The target is the AlpA family phage regulatory protein from Burkholderia.

Target sequence: MKPIYLDIESVSAAISLSPAVIHKLVRQEEFPKPRALSGRRVGWLTREIEEWAEARTPSEFLPPPNCGTGRRKANAHVPD

Starting minibinder sequence: SESEFNNAVSWYFVQWERAIEAGKYERAYNTMLESLAELLPIALEIRKERLFSDMEIFFEFALEAAKRIGAEKEWRRLYRAFLRLRKKALQ

Predicted complex (target, then binder):
């Protein structure tokens, strides 16, 4: 059974991004927000991390135009 | 430990975000000060560049709050001191 919540170290390992980058993405509203669990513990829902990962497009680097994806938008998001 | 550092960073990030969402800029700035008090000794003991880079992000997040409450001079003084300690610890 996979864990329901991941701590920052587990998220970092799972998606190959540093904790610093992950926190910046959360602030930019480009990554799922963590949840307060108990005491000072913070965690991310595994399902939300997987959904975020599946929403990444393979073409965000350098596709030709109209080759399936454009150069852009990982997750559409409205700023607060 | 490094695991304790990482958990504390995430917890302070949540506290900072809550303060900003509530419009409480003094609380947000004080969250940065509290994070320094807890995290800096750990980073100085472990001496890994990533830990200092994670702490620097809180300075970046706190700058807007510092400006809004008139604490920008204090913020700059603390940031310069932090950079000096980082340089000494990593040499």
């Amino acid at each position: 059974m996979k864990p329901i919540y991941l701590d920052i170290e587990s998220v970092s390992a799972a998606i190959s991004l540093s904790p610093a980058v992950i926190h910046k993405l959360v602030r930019q509203e480009e990554f799922p927000k963590p949840r307060a669990l108990s005491g000072r513990r913070v965690g991310w829902l595994t399902r939300e991390i997987e959904e975020w990962a599946e929403a990444r497009t393979p073409s965000e680097f350098l596709p030709p135009p109209n080759c399936g994806t454009g150069r852009r938008k990982a997750n559409a998001h409205v700023p607060d | 430990s490094e695991s304790e550092f990482n958990n504390a960073v995430s917890w302070y990030f949540v506290q900072w975000e809550r303060a900003i969402e509530a419009g409480k800029y003094e609380r947000a700035y004080n969250t940065m000060l509290e994070s320094l008090a807890e995290l800096l000794p750990i980073a100085l003991e472990i001496r890994k560049e990533r830990l200092f880079s994670d702490m620097e992000i809180f300075f970046e997040f706190a700058l807007e709050a510092a400006k809004r409450i008139g604490a920008e001079k204090e913020w700059r003084r603390l940031y310069r001191a932090f950079l000096r300690l980082r340089k000494k610890a990593l040499q």

All structures and binding outcomes described here are computed predictions, and none has been measured experimentally.

## Variant 1: Phe13→Leu

Phe13, on the binder's first helix, rests against target His23, Val26 and Arg27. With leucine there, predicted binding is about the same, and the starting design remains the parent sequence. Leu13 reaches only Val26, but binder Val9 now meets His23, which may compensate.

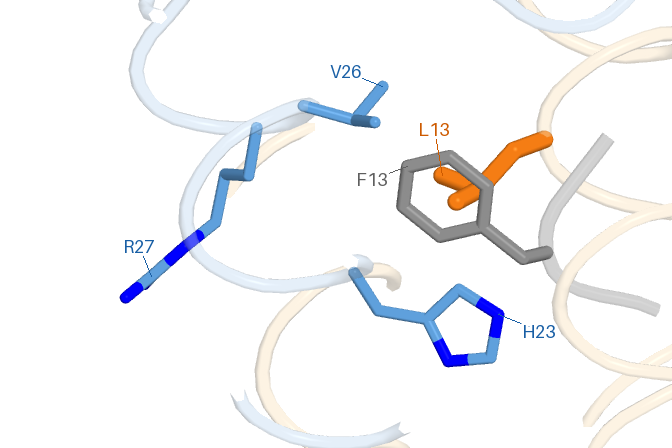
Phe13→Leu, with the old side chain in gray, the new one in orange, and target His23, Val26 and Arg27 in blue. These views use one predicted model apiece and draw its polar contacts as dashes; only those that persist from model to model count as bonds in the text.

## Variant 2: Phe13→Val/Glu38→Gln

Here the same phenylalanine becomes valine, while glutamine replaces binder Glu38, which forms a salt bridge from helix 2 to target Arg40. The variant is expected to be a weaker binder and is set aside. The model cannot place it reliably, so the smaller side chain, the lost charge or both could be responsible.

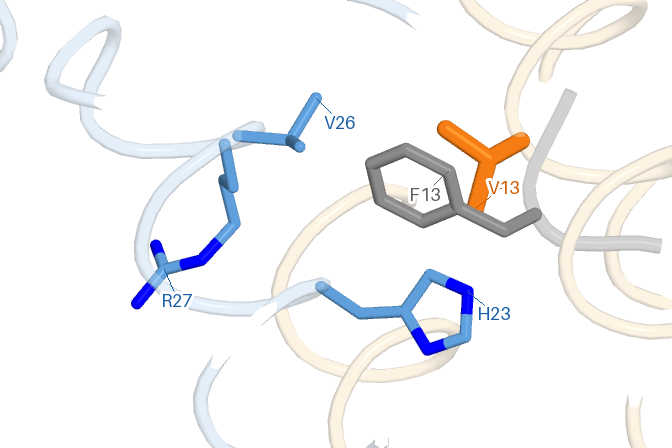
Phe13→Val beside target His23, Val26 and Arg27.

## Variant 3: Glu17→Val

Binder Glu17, on helix 1, only grazes target Val26. Valine is computed to be neutral and is not adopted. It finds no lasting partner, suggesting that this position contributes little in the current parent sequence.

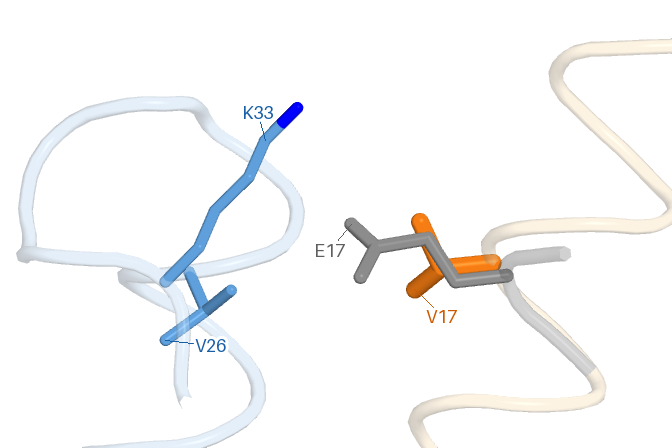
Glu17→Val with target Val26 and Lys33.

## Variant 4: Phe61→Asp

On binder helix 3, Phe61 lies against target Lys24 and Arg27. The aspartate variant is about as likely to bind, by the model, and the parent sequence stands. Asp61 stays against Arg27 and pairs with its charge, perhaps offsetting the loss of the ring and of binder Glu60's salt bridge to Lys24.

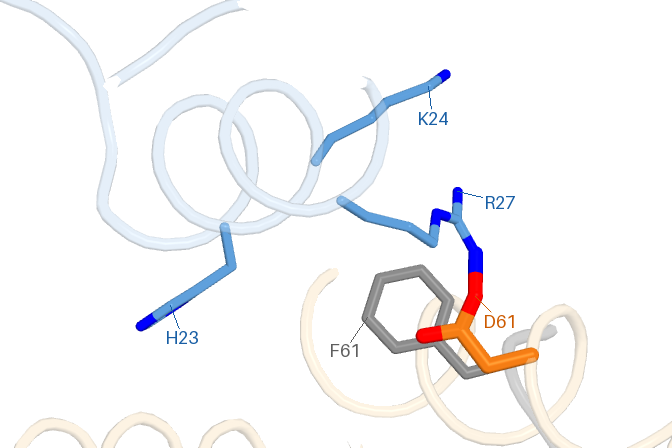
Phe61→Asp near target His23, Lys24 and Arg27.

## Variant 5: Tyr12→Val/Phe61→Met

Methionine now replaces the ring at position 61, and valine replaces binder Tyr12, a helix 1 residue that brushes target Arg40. This combination is predicted to bind worse and is dropped. Val12 makes no stable contact, Met61 retains target Arg27 but not Lys24, and binder Glu60 again loses its salt bridge. The effects of the two changes cannot be separated.

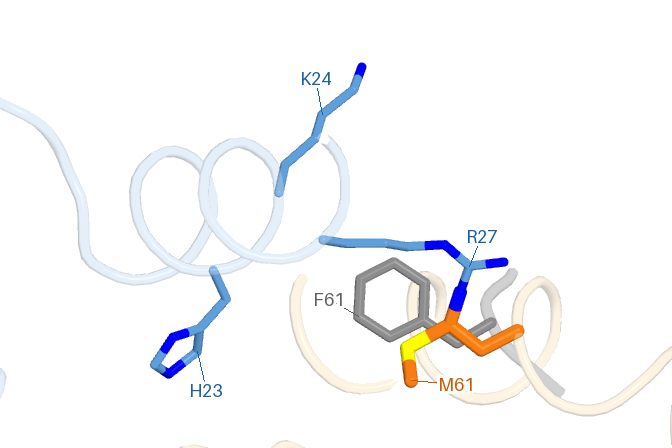
Phe61→Met with target His23, Lys24 and Arg27.

## Variant 6: Trp16→Gln/Ser53→Asn

Binder Trp16, on helix 1, leans on target Arg27, whereas Ser53 on helix 3 has no consistent partner. Changing both gives a variant predicted to bind far better, which becomes the parent sequence. Gln16 hydrogen-bonds to Arg27, Asn53 lightly touches target Ala20, and binder Asn7 gains contact with target Arg41. An amide oxygen may suit the arginine's hydrogen-bond donors better than a bulky indole does, although neither change is tested alone.

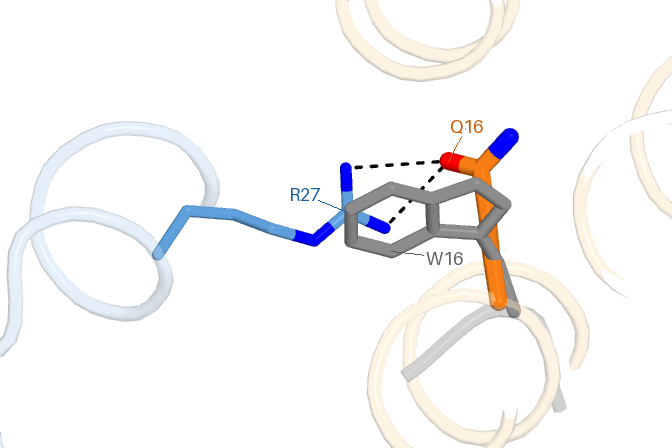
Trp16→Gln beside target Arg27.

## Variant 7: Phe61→Asp

Aspartate is tried again in the new parent sequence, where binder Phe61 sits against target Arg27. This time it is computed to be strongly unfavorable, and phenylalanine stays. Asp61 forms its salt bridge to Arg27, but binder Gln16, Glu60 and Asn7 lose their interactions with target Arg27, Lys24 and Arg41, respectively. The aspartate may compete with Gln16 for the arginine, a cost absent when position 16 is tryptophan.

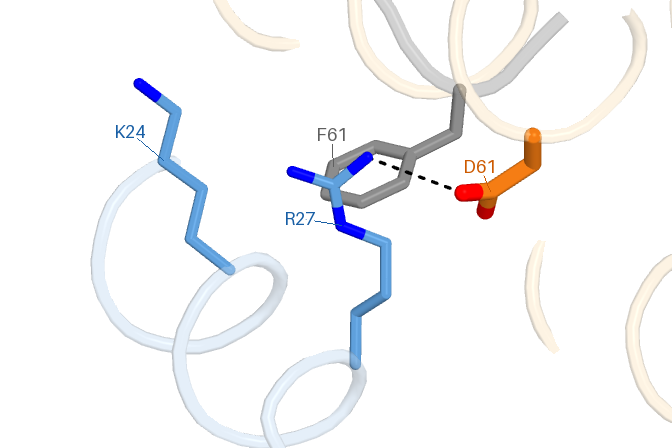
Phe61→Asp with target Lys24 and Arg27.

## Variant 8: Asn7→Arg

From binder helix 1, Asn7 hydrogen-bonds to the backbone of target Arg40 and contacts Arg41. Arginine leaves predicted binding essentially unchanged and is not kept. It merely skims target Ile8, but binder Asn6 and Val9 settle against target Pro19, possibly balancing the losses.

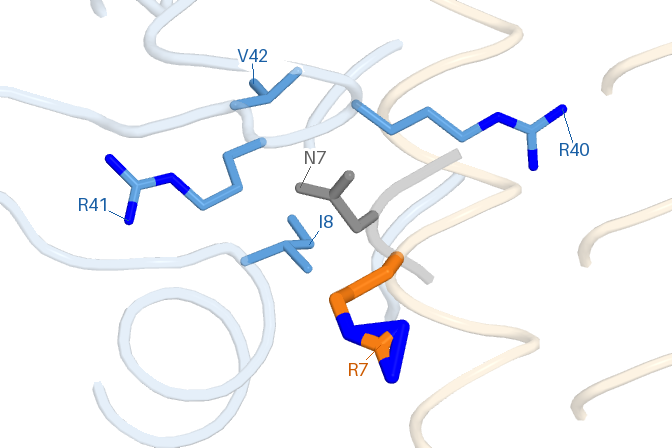
Asn7→Arg among target Ile8, Arg40, Arg41 and Val42.

## Variant 9: Trp11→Tyr

Binder Trp11, also on helix 1, covers target Arg40 and Val42. The model rates the tyrosine variant about as likely to bind, so tryptophan remains. Tyr11 keeps only the Arg40 contact and binder Gln16 loses its hydrogen bond, yet the smaller aromatic ring appears sufficient.

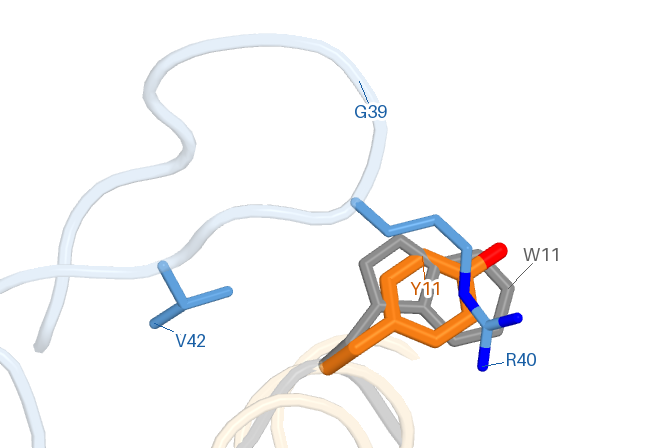
Trp11→Tyr near target Gly39, Arg40 and Val42.

## Variant 10: Glu60→Asp

This change shortens the helix 3 side chain that forms a salt bridge with target Lys24. A weaker binder is expected, and glutamate is retained. Asp60 scarcely reaches the lysine, binder Ile57 also parts from it, and the Gln16 hydrogen bond disappears. Since the charge is conserved, reach is probably what matters.

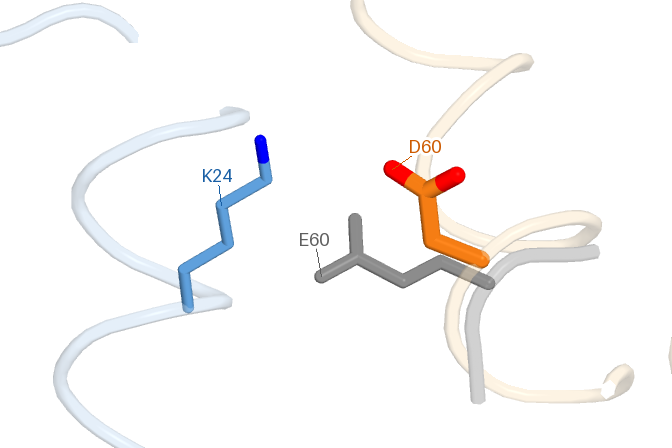
Glu60→Asp beside target Lys24.

## Variant 11: Phe58→Met

Phe58, on binder helix 3, makes no persistent contact with the target. Methionine is computed to be favorable and joins the parent sequence. It too stays off the target, but binder Ser3 gains a hydrogen bond to target Glu9, and binder Asn6 and Val9 meet target Pro19, while Asn7 loses its contacts. The more flexible side chain may adjust how the binder's helices fit together.

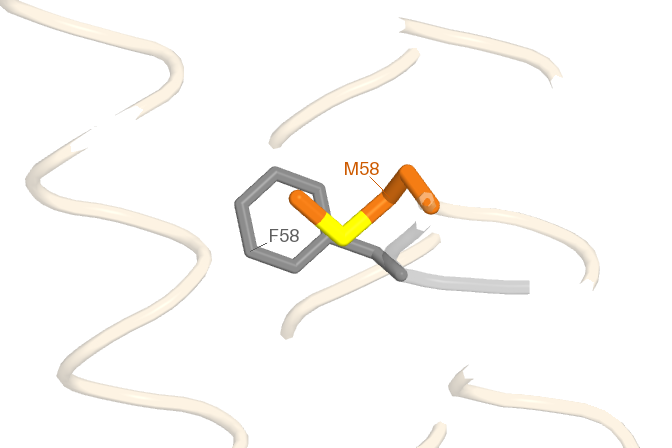
Phe58→Met, with no target residue close enough to show.

## Variant 12: Ser35→Gly

Binder Ser35, on helix 2, likewise lacks a regular target partner. With glycine the design is more likely to bind, by the model, and the change is carried forward. Gly35 does not engage the target, but target Arg27 gains a hydrogen bond from binder Gln16 and a salt bridge from Glu64, and binder Val9 reaches target Ala20. Glycine usually destabilizes helices, so the benefit may reflect closer packing specific to this site.

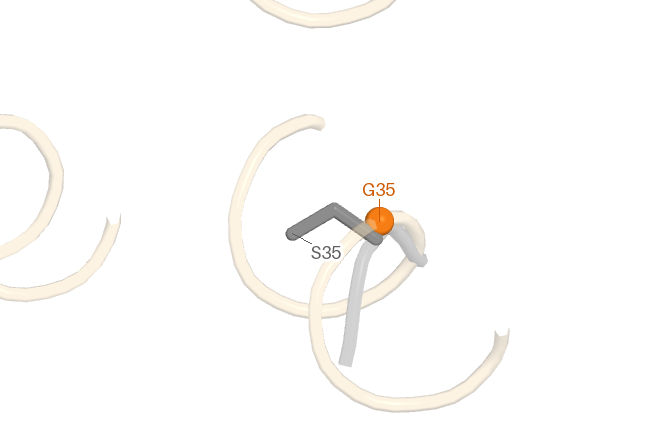
Ser35→Gly, with the old binder superimposed on the new pose and no target residue near enough to draw.

## Variant 13: Trp75→Tyr

Trp75 lies on binder helix 4, with no sustained target contact. Tyrosine makes no appreciable difference to predicted binding and is not adopted. The interface contacts are unchanged, consistent with a peripheral position.

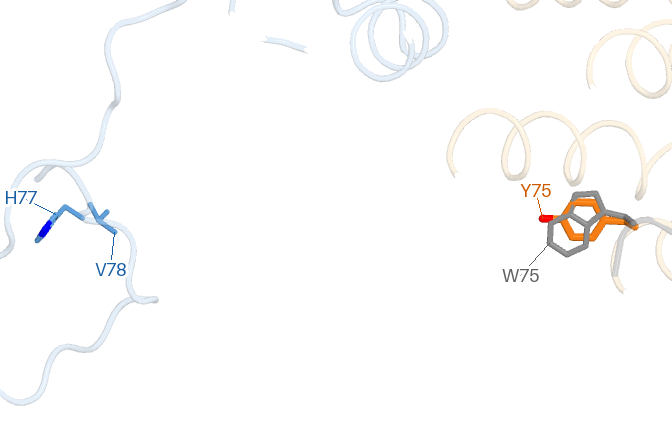
Trp75→Tyr with target His77 and Val78.

## Variant 14: Leu83→Tyr

Binder Leu83 is another helix 4 residue without a stable target partner. The tyrosine variant is less likely to bind, by the model, and is discarded. Tyr83 finds no partner either. Binder Glu21 gains a salt bridge to target Lys33, but binder Gln16 and Glu64 lose their bonds to target Arg27, and Val9 leaves target Ala20. The larger ring may disturb the binder's own packing.

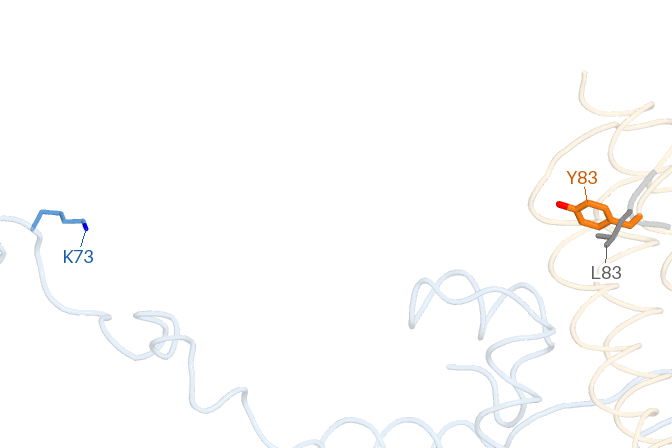
Leu83→Tyr with target Lys73.

## Variant 15: Arg80→Asn

Also on helix 4, binder Arg80 has no lasting hold on the target. Asparagine is computed to be neutral, leaving the parent sequence in place. No contacts shift, so the positive charge seems dispensable.

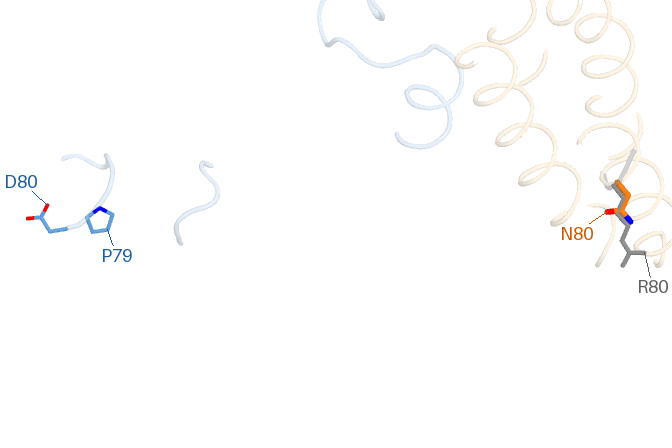
Binder Arg80→Asn with target Pro79 and Asp80.

## Variant 16: Ser3→Arg/Arg80→His

Binder Ser3, near the start of helix 1, hydrogen-bonds to target Glu9. It becomes arginine, while the peripheral Arg80 becomes histidine. The result is predicted to bind far worse and is rejected. Arg3 lies against Glu9 without forming a salt bridge. Despite some new contacts elsewhere, binder Gln16 and Glu64 lose their bonds to target Arg27, and Val9 leaves target Ala20. The tolerance for asparagine at position 80 points toward Arg3 as the cause, but histidine cannot be excluded.

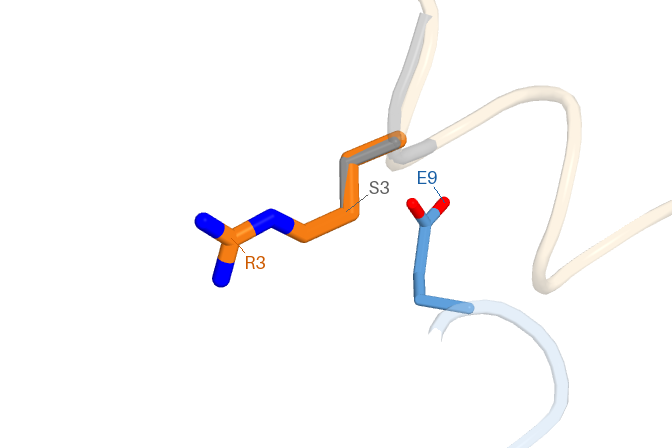
Ser3→Arg beside target Glu9.

## What the predictions favor

The best design carries Trp16→Gln/Ser35→Gly/Ser53→Asn/Phe58→Met and is expected to be a far stronger binder than the starting design.

Final sequence: SESEFNNAVSWYFVQQERAIEAGKYERAYNTMLEGLAELLPIALEIRKERLFNDMEIMFEFALEAAKRIGAEKEWRRLYRAFLRLRKKALQ

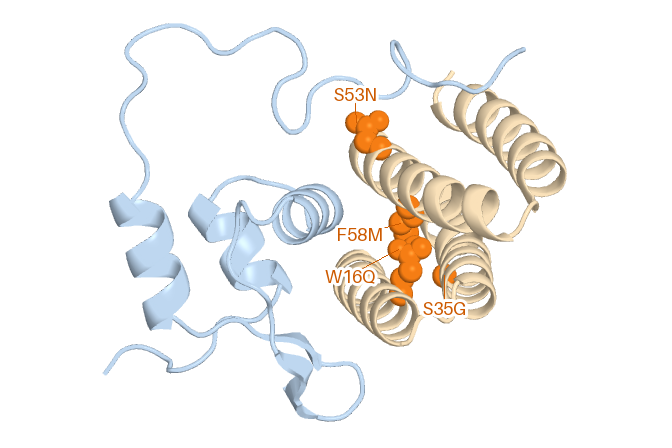
The final complex, with the target in pale blue, the binder in pale orange, and side chains that differ from the start as orange spheres.

The predictions favor an interface carried by binder helices 1 and 3. Small polar side chains at positions 3, 6 and 10 hydrogen-bond to target Glu9 and His23. Hydrophobic Val9, Phe13 and Ile57 gather around target Ala20, while binder Val14 covers target Val42 and an aromatic residue at position 11 lies on target Arg40.

The target's basic residues are best met by long acidic or amide side chains: binder Glu38 for Arg40, Glu60 for Lys24, and Gln16, Glu17 and Glu64 for Arg27, with binder Phe61 alongside. Away from direct contact, the model prefers methionine at position 58 and glycine at 35.

The predictions argue against shortening Glu60, placing aspartate at 61 when Gln16 is present, and putting tyrosine at 83. Arginine at 3, valine at 12 or 13, glutamine at 38, methionine at 61 and histidine at 80 are also suspect, although the evidence against them comes only from paired changes.